User: The target is a DUF1599 domain-containing protein from Prevotellaceae.

Target sequence: MCSIFSDFKETPIKKESEKSDADRFVDITDKMIDTYKRKNHDYGNAFSEMYDELGINYGYGKIREEVNRIKTLKDNEAQVANEPLEDALLDCANYCILTLMEYQKRKEHGAD

Starting minibinder sequence: SESLKELLREAAKIAKKFMKKKKEQGGKLSEEDKAELKKEFKKVKKKAEKSGYDTFLISDVISGLMMLVID

Structure prediction before any mutation:
């Protein structure tokens, strides 16, 4: 009955509930992808249309709006429940990505 | 009735007009021009409503344009 104990060496067991920062990043970007697909499908590409008219200024305006939401929500003790900070952060990130996407598309096709 | 694309272009045109006025006024719109800007955007919102569009998208776009122009 000797050598079977070498098979029971204790191996560190990682907690199943711990989430790495990389896993958190993936979860957030998956949510952003779902939001993008839904909005783009439902309303055509209104962001792209407005970017065609106003360029990066439109992206800037939308980003500024989300920063103002964050500014309010981070300090609003009484009424945060009506517009959660998480949604404002996510929306801000989405508009930054949408702006970058429009910027890159126009660089690929030359500036017009 | 008007297409959504045409309404978006109308909103952008209004924003361009008042951005030009803002530049001519040294980077700050007069209170009269701010009121006129709001009045013109209200007309776009009403057109969207009369055309049977959900005004949510138009209002969201206009909110961003207000941030751009008035700041």
């Amino acid at each position: 009955m000797c050598s079977i104990f070498s098979d029971f060496k204790e191996t560190p067991i990682k907690k199943e509930s711990e989430k790495s920062d990389a896993d958190r990043f993936v979860d957030i970007t998956d949510k952003m992808i779902d939001t993008y697909k839904r909005k783009n499908h439902d309303y055509g590409n209104a962001f792209s249309e407005m970017y065609d008219e106003l360029g990066i200024n439109y992206g800037y305006g939308k980003i500024r709006e989300e920063v103002n939401r964050i500014k309010t929500l981070k300090d609003n003790e009484a009424q945060v429940a009506n517009e959660p900070l998480e949604d404002a952060l996510l929306d801000c990130a989405n508009y930054c990505i949408l702006t970058l996407m429009e910027y890159q598309k126009r660089k690929e096709h030359g500036a017009d | 009735s008007e297409s959504l694309k045409e309404l978006l272009r109308e909103a952008a045109k209004i924003a361009k007009k008042f951005m030009k006025k803002k530049k001519e006024q040294g980077g700050k719109l007069s209170e009269e021009d701010k009121a006129e800007l709001k009045k013109e955007f209200k007309k776009v919102k009403k057109k969207a409503e009369k055309s049977g569009y959900d005004t949510f998208l138009i209002s969201d776009v206009i909110s961003g344009l207000m941030m751009l122009v008035i700041d």

Expert: All structures and effects on binding here are computed predictions, not measurements.

User: The first candidate puts isoleucine in place of both binder Leu8, which touches target Ala46, Glu49 and Met50, and binder Leu68, which touches target Asn57. What is the expected effect?

Expert: Binding is expected to diminish greatly. Ile68 still reaches target Asn57, but Ile8 keeps only target Met50, and binder Arg9 loses its salt bridge to target Glu53. Isoleucine branches nearer the backbone and may fit these helices poorly.

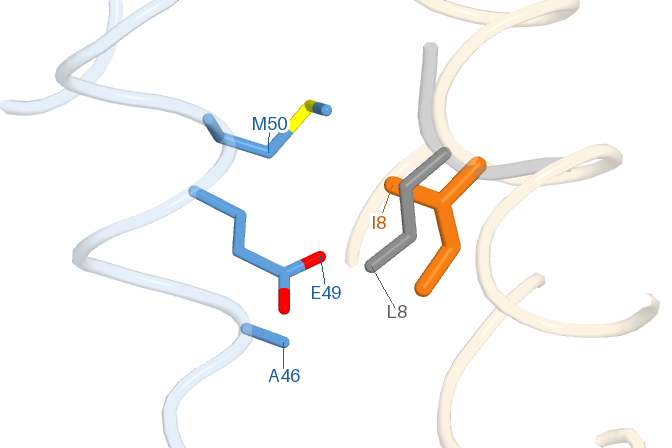
Isoleucine in place of Leu8 near target Ala46, Glu49 and Met50, with the old side chain gray, the new orange and target residues blue. In every panel, a dashed line is a polar contact in that particular model; a bond that most other predictions lack is treated as absent in the text.

User: Take methionine in place of Leu57, which meets target Tyr43 and Ala46, and arginine in place of Met67, which meets target Arg64 and Glu65. Does this or the starting baseline bind more tightly?

Expert: The baseline, by a wide predicted margin. Those contacts persist and Arg67 adds target Gly61, but a positive charge beside target Arg64 may be unfavorable.

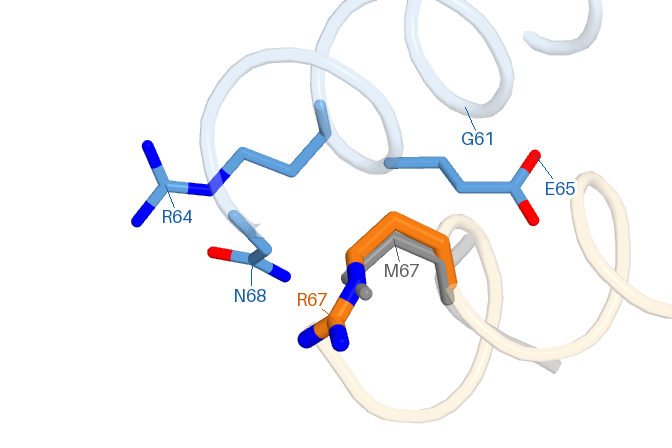
Arginine in place of Met67, near target Gly61, Arg64 and Glu65.

User: Binder Ser63 hydrogen-bonds to target Glu65. Does glycine in place of Ser63, with alanine in place of Met67, hurt or help?

Expert: It is predicted to help, and this becomes the baseline. Gly63 only grazes target Glu65, Ala67 keeps methionine's partners, and binder Gly64 gains a backbone hydrogen bond to that glutamate. Smaller residues probably let the helix settle closer.

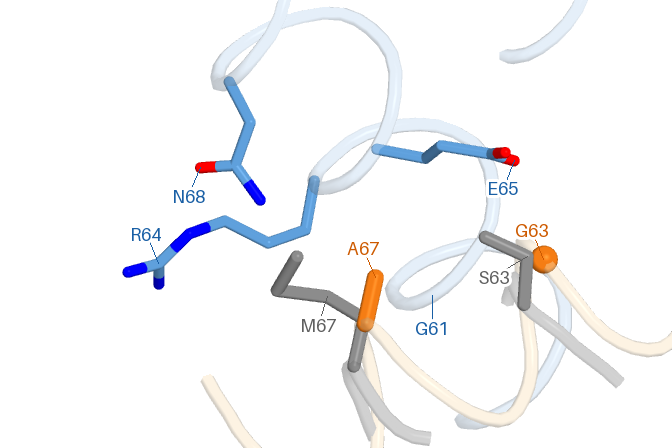
Glycine in place of Ser63 and alanine in place of Met67, near target Arg64 and Glu65.

User: Binder Ala15 grazes target Leu54. Does leucine in place of Ala15, with valine in place of Leu68 beside target Asn57, reduce affinity?

Expert: Yes, predicted affinity falls sharply. No reliable bound arrangement emerges, so contacts cannot explain why.

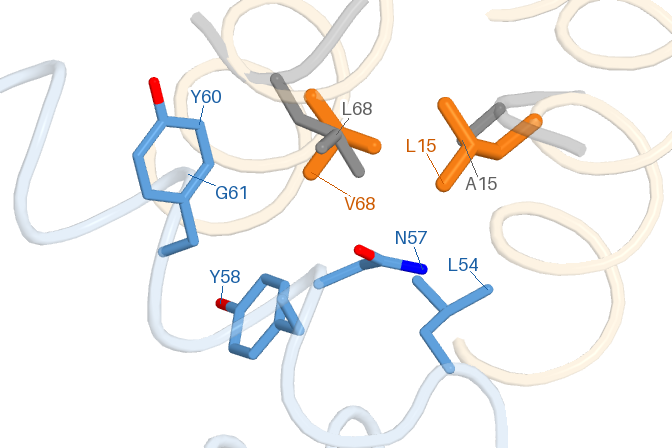
Leucine in place of Ala15 and valine in place of Leu68, near target Leu54 and Asn57.

User: Binder Leu65 rests against target Met50 and Tyr58, and binder Ala67 against target Arg64 and Glu65. Would methionine in place of Leu65 and isoleucine in place of Ala67 give a better binder?

Expert: No, a much worse one is predicted. Met65 trades both partners for target Leu54. Ile67 keeps its contacts, though its bulk may hinder a close approach.

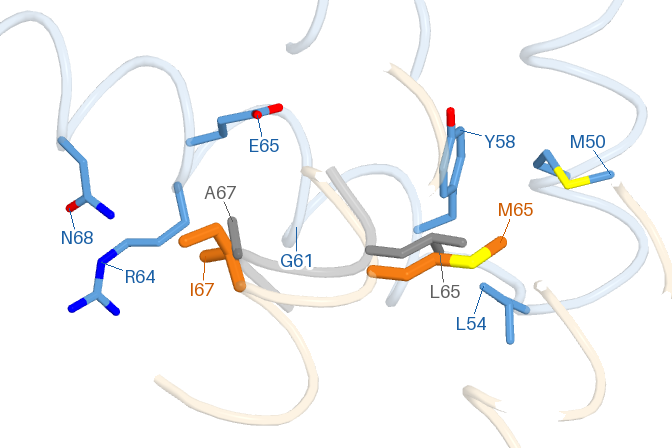
Methionine in place of Leu65 and isoleucine in place of Ala67, near target Met50, Leu54, Tyr58 and Arg64.

User: Binder Asp60 bonds with target Lys62 and Tyr95, and binder Val61 touches target Met50. Do glutamate in place of Asp60 and glycine in place of Val61 improve complementarity?

Expert: No, modelled binding worsens greatly. Glu60 preserves the bonds, while Gly61 loses target Met50. Lost hydrophobic packing and a looser helix are plausible causes.

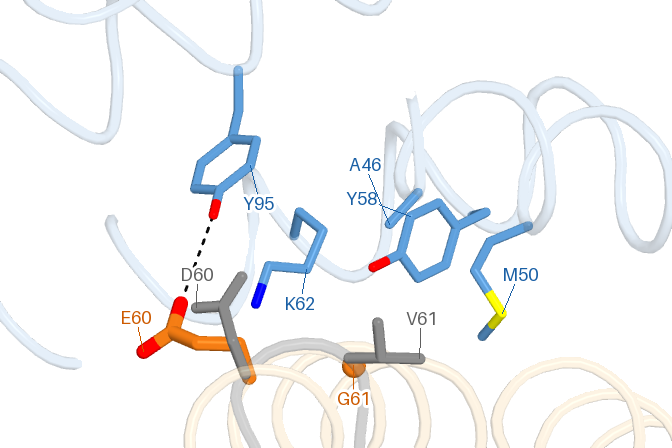
Glutamate in place of Asp60 and glycine in place of Val61, near target Met50, Lys62 and Tyr95.

User: What should I expect from threonine in place of Met19, which brushes target Asn57, and histidine in place of Gly64, whose backbone bonds to target Glu65?

Expert: Far weaker predicted binding. The binder cannot be placed with confidence, so crowding by histidine is only a guess.

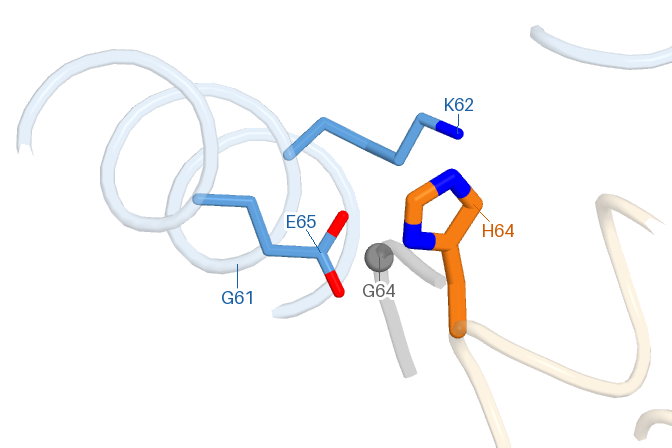
Histidine in place of Gly64, near target Gly61, Lys62 and Glu65.

User: Consider leucine in place of Ala11 and alanine in place of Phe56, where neither original steadily contacts the target. Which binds more tightly, candidate or baseline?

Expert: The candidate is predicted to, and becomes the baseline. Leu11 makes no lasting contact and Ala56 merely brushes target Tyr43. However, binder Val61 gains target Tyr58 and binder Leu68 gains target Tyr60, while binder Ala12 loses target Leu54. The benefit may come indirectly, from how the helices sit.

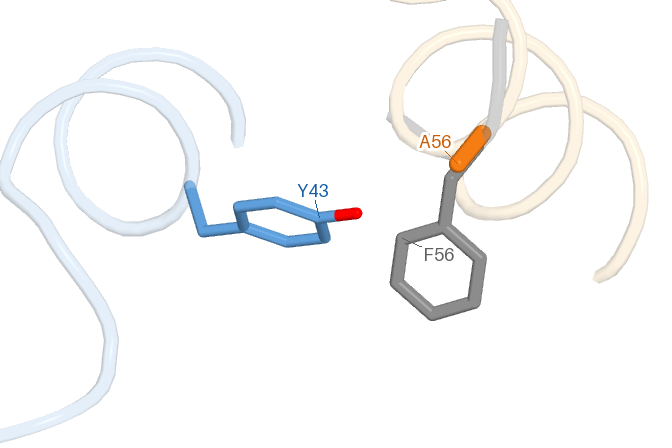
Alanine in place of Phe56, near target Tyr43.

User: Does it hurt or help to put alanine in place of Lys13, which has no steady target partner, and asparagine in place of Asp71, which hydrogen-bonds to target Arg64 and Asn68?

Expert: Neither, in the predictions, so the baseline stays. Asn71 keeps only the backbone bond to target Arg64, suggesting the other terminal contacts are dispensable.

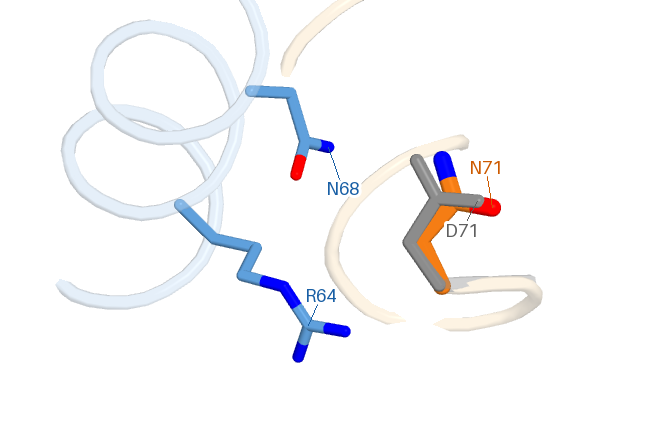
Asparagine in place of Asp71, near target Arg64 and Asn68.

User: Binder Leu8 and Leu65 both touch target Met50. Do aspartate in place of Leu8 and valine in place of Leu65 reduce affinity?

Expert: Yes, computed affinity drops steeply. Asp8 brings negative charge near target Glu49, and Val65 keeps only target Tyr58. Repulsion and thinner packing may both contribute.

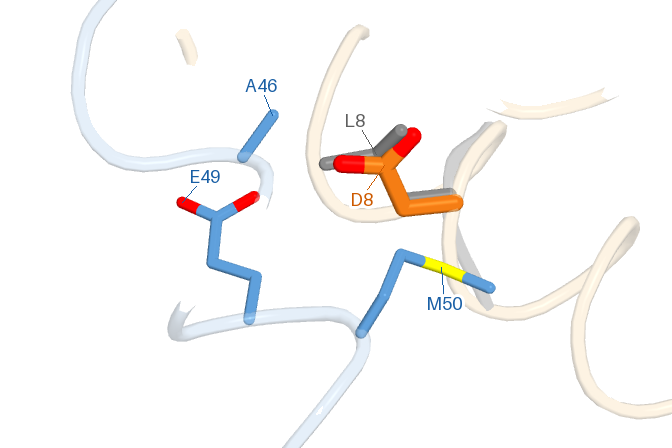
Aspartate in place of Leu8, near target Ala46, Glu49 and Met50.

User: Would I get a better binder with lysine in place of Arg9, which salt-bridges target Glu53, and arginine in place of Lys47, which lacks steady target contact?

Expert: No, an equivalent one is predicted, and the baseline stands. Arg47 finds no partner, and Lys9 touches target Glu53 without the bridge, which therefore seems nonessential.

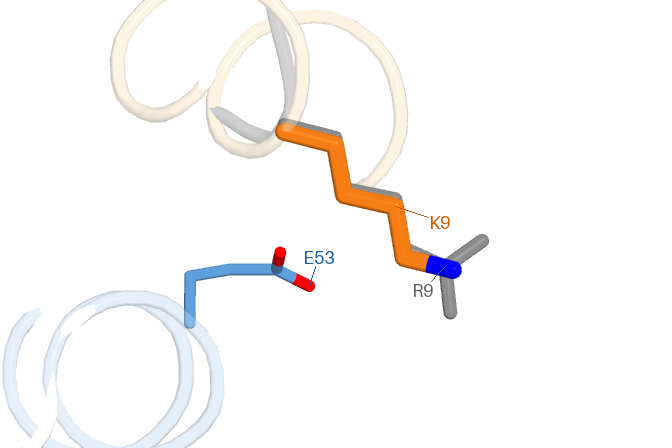
Lysine in place of Arg9, near target Glu53.

User: Does asparagine in place of both Ser30, a loop residue off the interface, and Asp71, beside target Arg64 and Asn68, improve complementarity?

Expert: No, predicted binding is unchanged, and neither is kept. Asn30 stays off the interface, and Asn71 again gives up target Asn68 at no apparent cost.

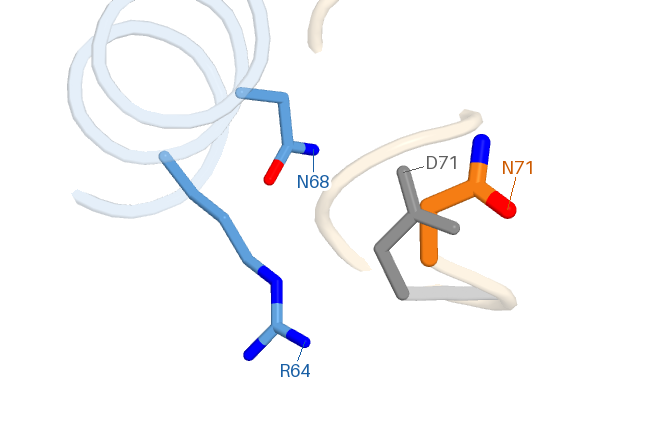
Asparagine in place of Asp71, beside target Arg64 and Asn68.

User: Binder Lys16 bonds to target Glu53 and touches target Leu54, while binder Leu68 meets target Asn57 and Tyr60. What is expected from glutamate in place of Lys16 and tryptophan in place of Leu68?

Expert: No real effect on binding is expected, so the baseline remains. Glu16 loses the bonds, while Trp68 adds target Leu54. Extra packing may offset the loss, or both may matter little.

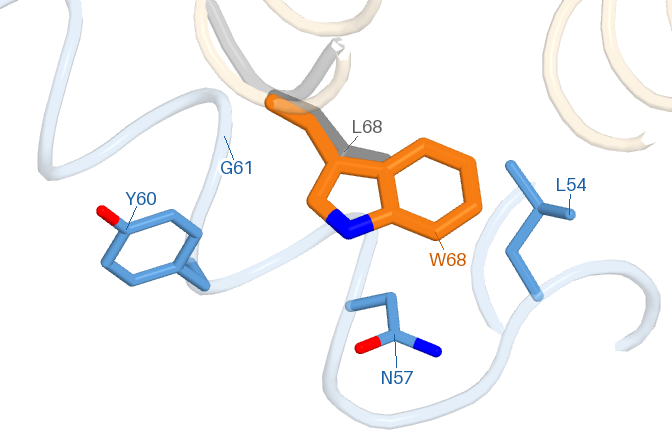
Tryptophan in place of Leu68, near target Leu54, Asn57 and Tyr60.

User: Binder Arg9 and Asp60 salt-bridge target Glu53 and Lys62, respectively. With alanine in place of Arg9 and glycine in place of Asp60, does candidate or baseline bind more tightly?

Expert: The baseline is predicted to. Both bridges vanish, though Gly60 keeps a backbone bond to target Lys62. Since losing the Arg9 bridge is tolerated with lysine, Gly60 is the likelier cause.

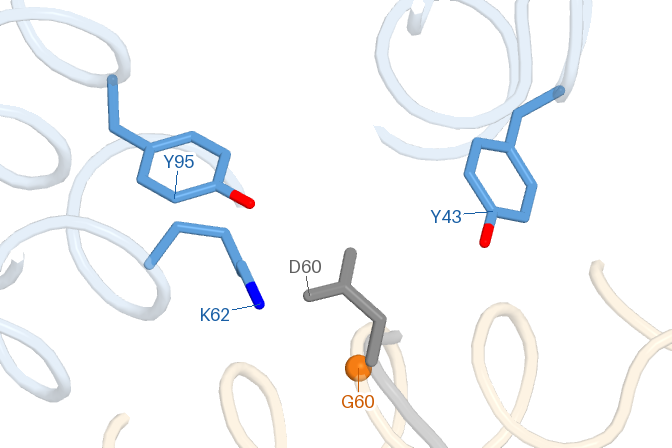
Glycine in place of Asp60, near target Tyr43, Lys62 and Tyr95.

User: Binder Leu57 now lies against target Asp42, Tyr43 and Ala46. Does serine in place of Leu57, with alanine in place of Leu65 over target Met50 and Tyr58, hurt or help?

Expert: It hurts predicted binding badly. Ser57 retains only target Tyr43, and Ala65 scarcely reaches target Tyr58. Both seem too small to cover this surface.

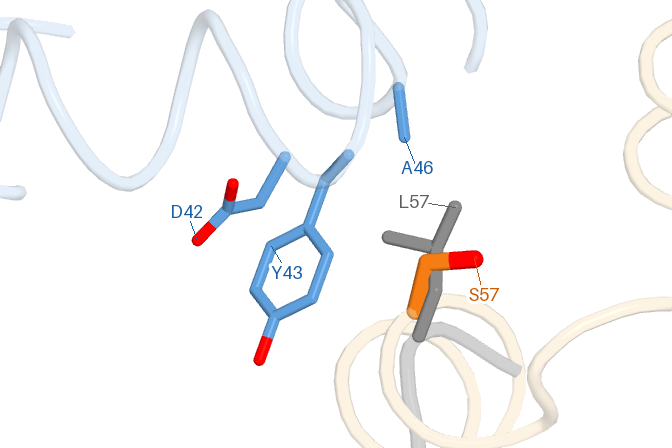
Serine in place of Leu57, near target Asp42, Tyr43 and Ala46.

User: Does leucine in place of Lys5, which touches target Glu49, with lysine in place of that same Leu57, reduce affinity?

Expert: Yes, predicted affinity decreases. Leu5 keeps its contact, but Lys57 loses target Asp42 and Ala46, suggesting charge substitutes poorly for leucine's packing.

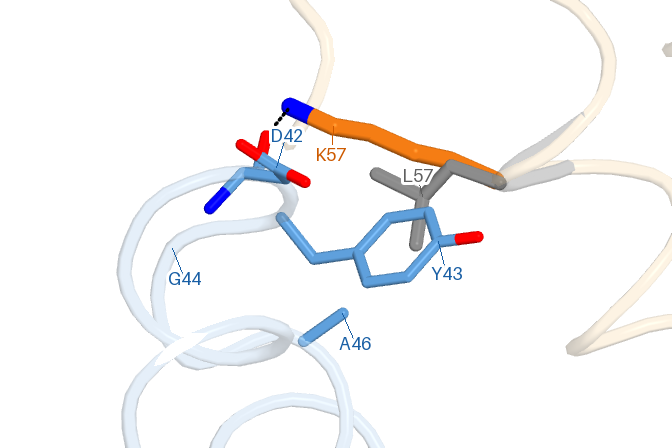
Lysine in place of Leu57, near target Asp42, Tyr43 and Ala46.

User: Would isoleucine in place of Leu8, against target Ala46, Glu49 and Met50, and aspartate in place of Gly63, which skims target Glu65, give a better binder?

Expert: No, the prediction is far worse. Ile8 holds its partners this time, but Asp63 and binder Asp60 both lie near target Glu65, probably repelling it. Some bonds to target Glu53 also disappear.

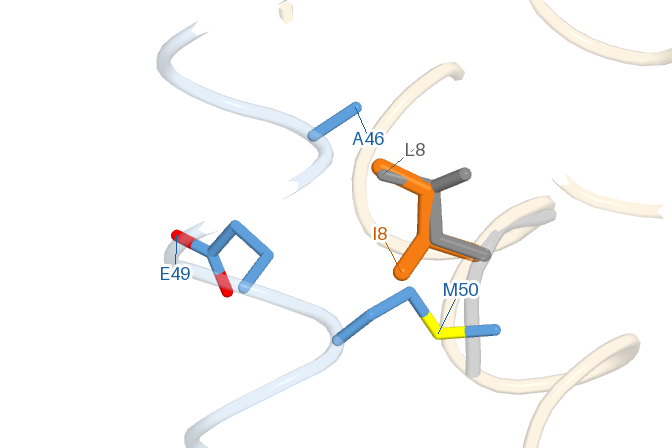
Isoleucine in place of Leu8, near target Ala46, Glu49 and Met50.

User: Does complementarity improve with glycine in place of Ala15, which grazes target Leu54, and phenylalanine in place of Leu68, against target Asn57 and Tyr60?

Expert: No, computed binding worsens, although Phe68 adds target Leu54, Tyr58 and Gly61. Gly15 has no steady contact, and binder Arg9 and Lys16 each lose a bond to target Glu53. Glycine may loosen the first helix, or the ring may shift it.

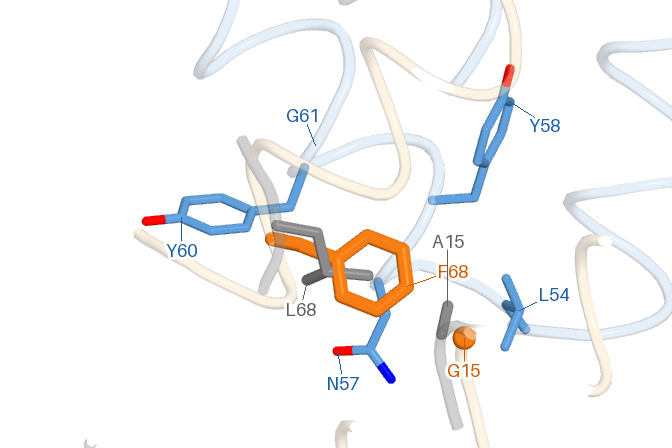
Glycine in place of Ala15 and phenylalanine in place of Leu68, near target Leu54, Asn57, Tyr58 and Tyr60.

User: What is the expected effect of tyrosine in place of Leu57, against target Asp42, Tyr43 and Ala46, and methionine in place of Val61, against target Met50 and Tyr58?

Expert: Binding is expected to diminish greatly. Tyr57 hydrogen-bonds to the backbone of target Tyr43 but loses target Asp42, and Met61 exchanges target Tyr58 for Ala46. The larger side chains may fit poorly.

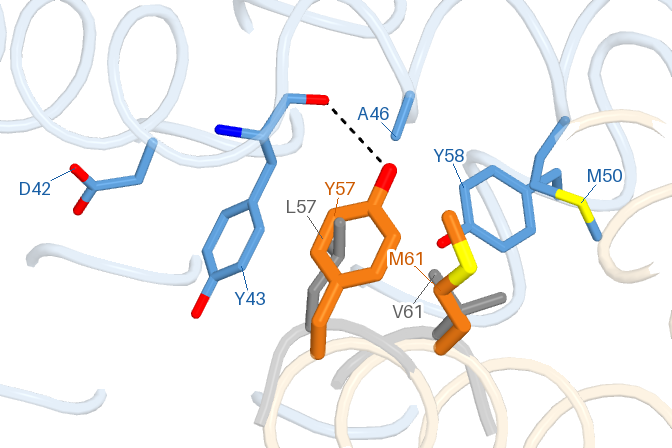
Tyrosine in place of Leu57 and methionine in place of Val61, near target Tyr43, Ala46, Met50 and Tyr58.

User: Which design is best overall, and what does this target want?

Expert: The best carries leucine in place of Ala11, glycine in place of Ser63, and alanine in place of both Phe56 and Met67. It is predicted to bind far better than the start, with a confidently modelled interface.

Final sequence: SESLKELLRELAKIAKKFMKKKKEQGGKLSEEDKAELKKEFKKVKKKAEKSGYDTALISDVIGGLMALVID

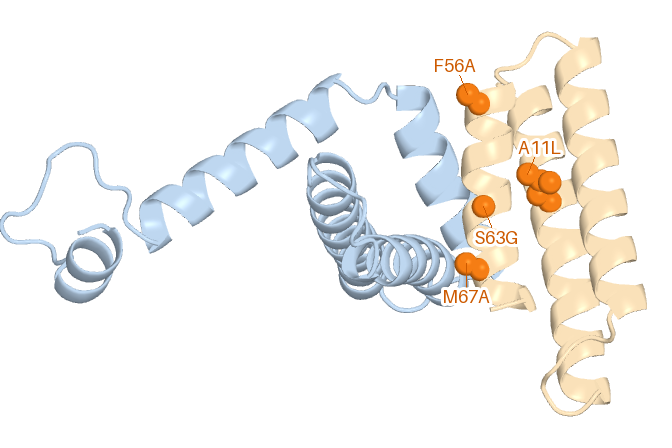
The final complex, with the target pale blue, the binder pale orange and side chains that differ from the start as orange spheres.

Because replacements come in pairs, individual roles are inferences. The predictions favor medium-sized hydrophobic side chains at the center: binder Leu8 and Leu57 around target Ala46, and binder Val61 and Leu65 over target Met50 and Tyr58. Binder Leu68 suits target Asn57 and Tyr60, though tryptophan is tolerated in one pairing. They also favor small residues at binder positions 63, 64 and 67, facing target Glu65, and an acidic residue at binder position 60 for target Lys62. Salt bridges to target Glu53 and the bond to target Asn68 appear more negotiable.

The predictions disfavor new negative charges near target Glu49 or Glu65, bulk or positive charge at binder position 67, and shrinking, enlarging or rebranching the central hydrophobic side chains.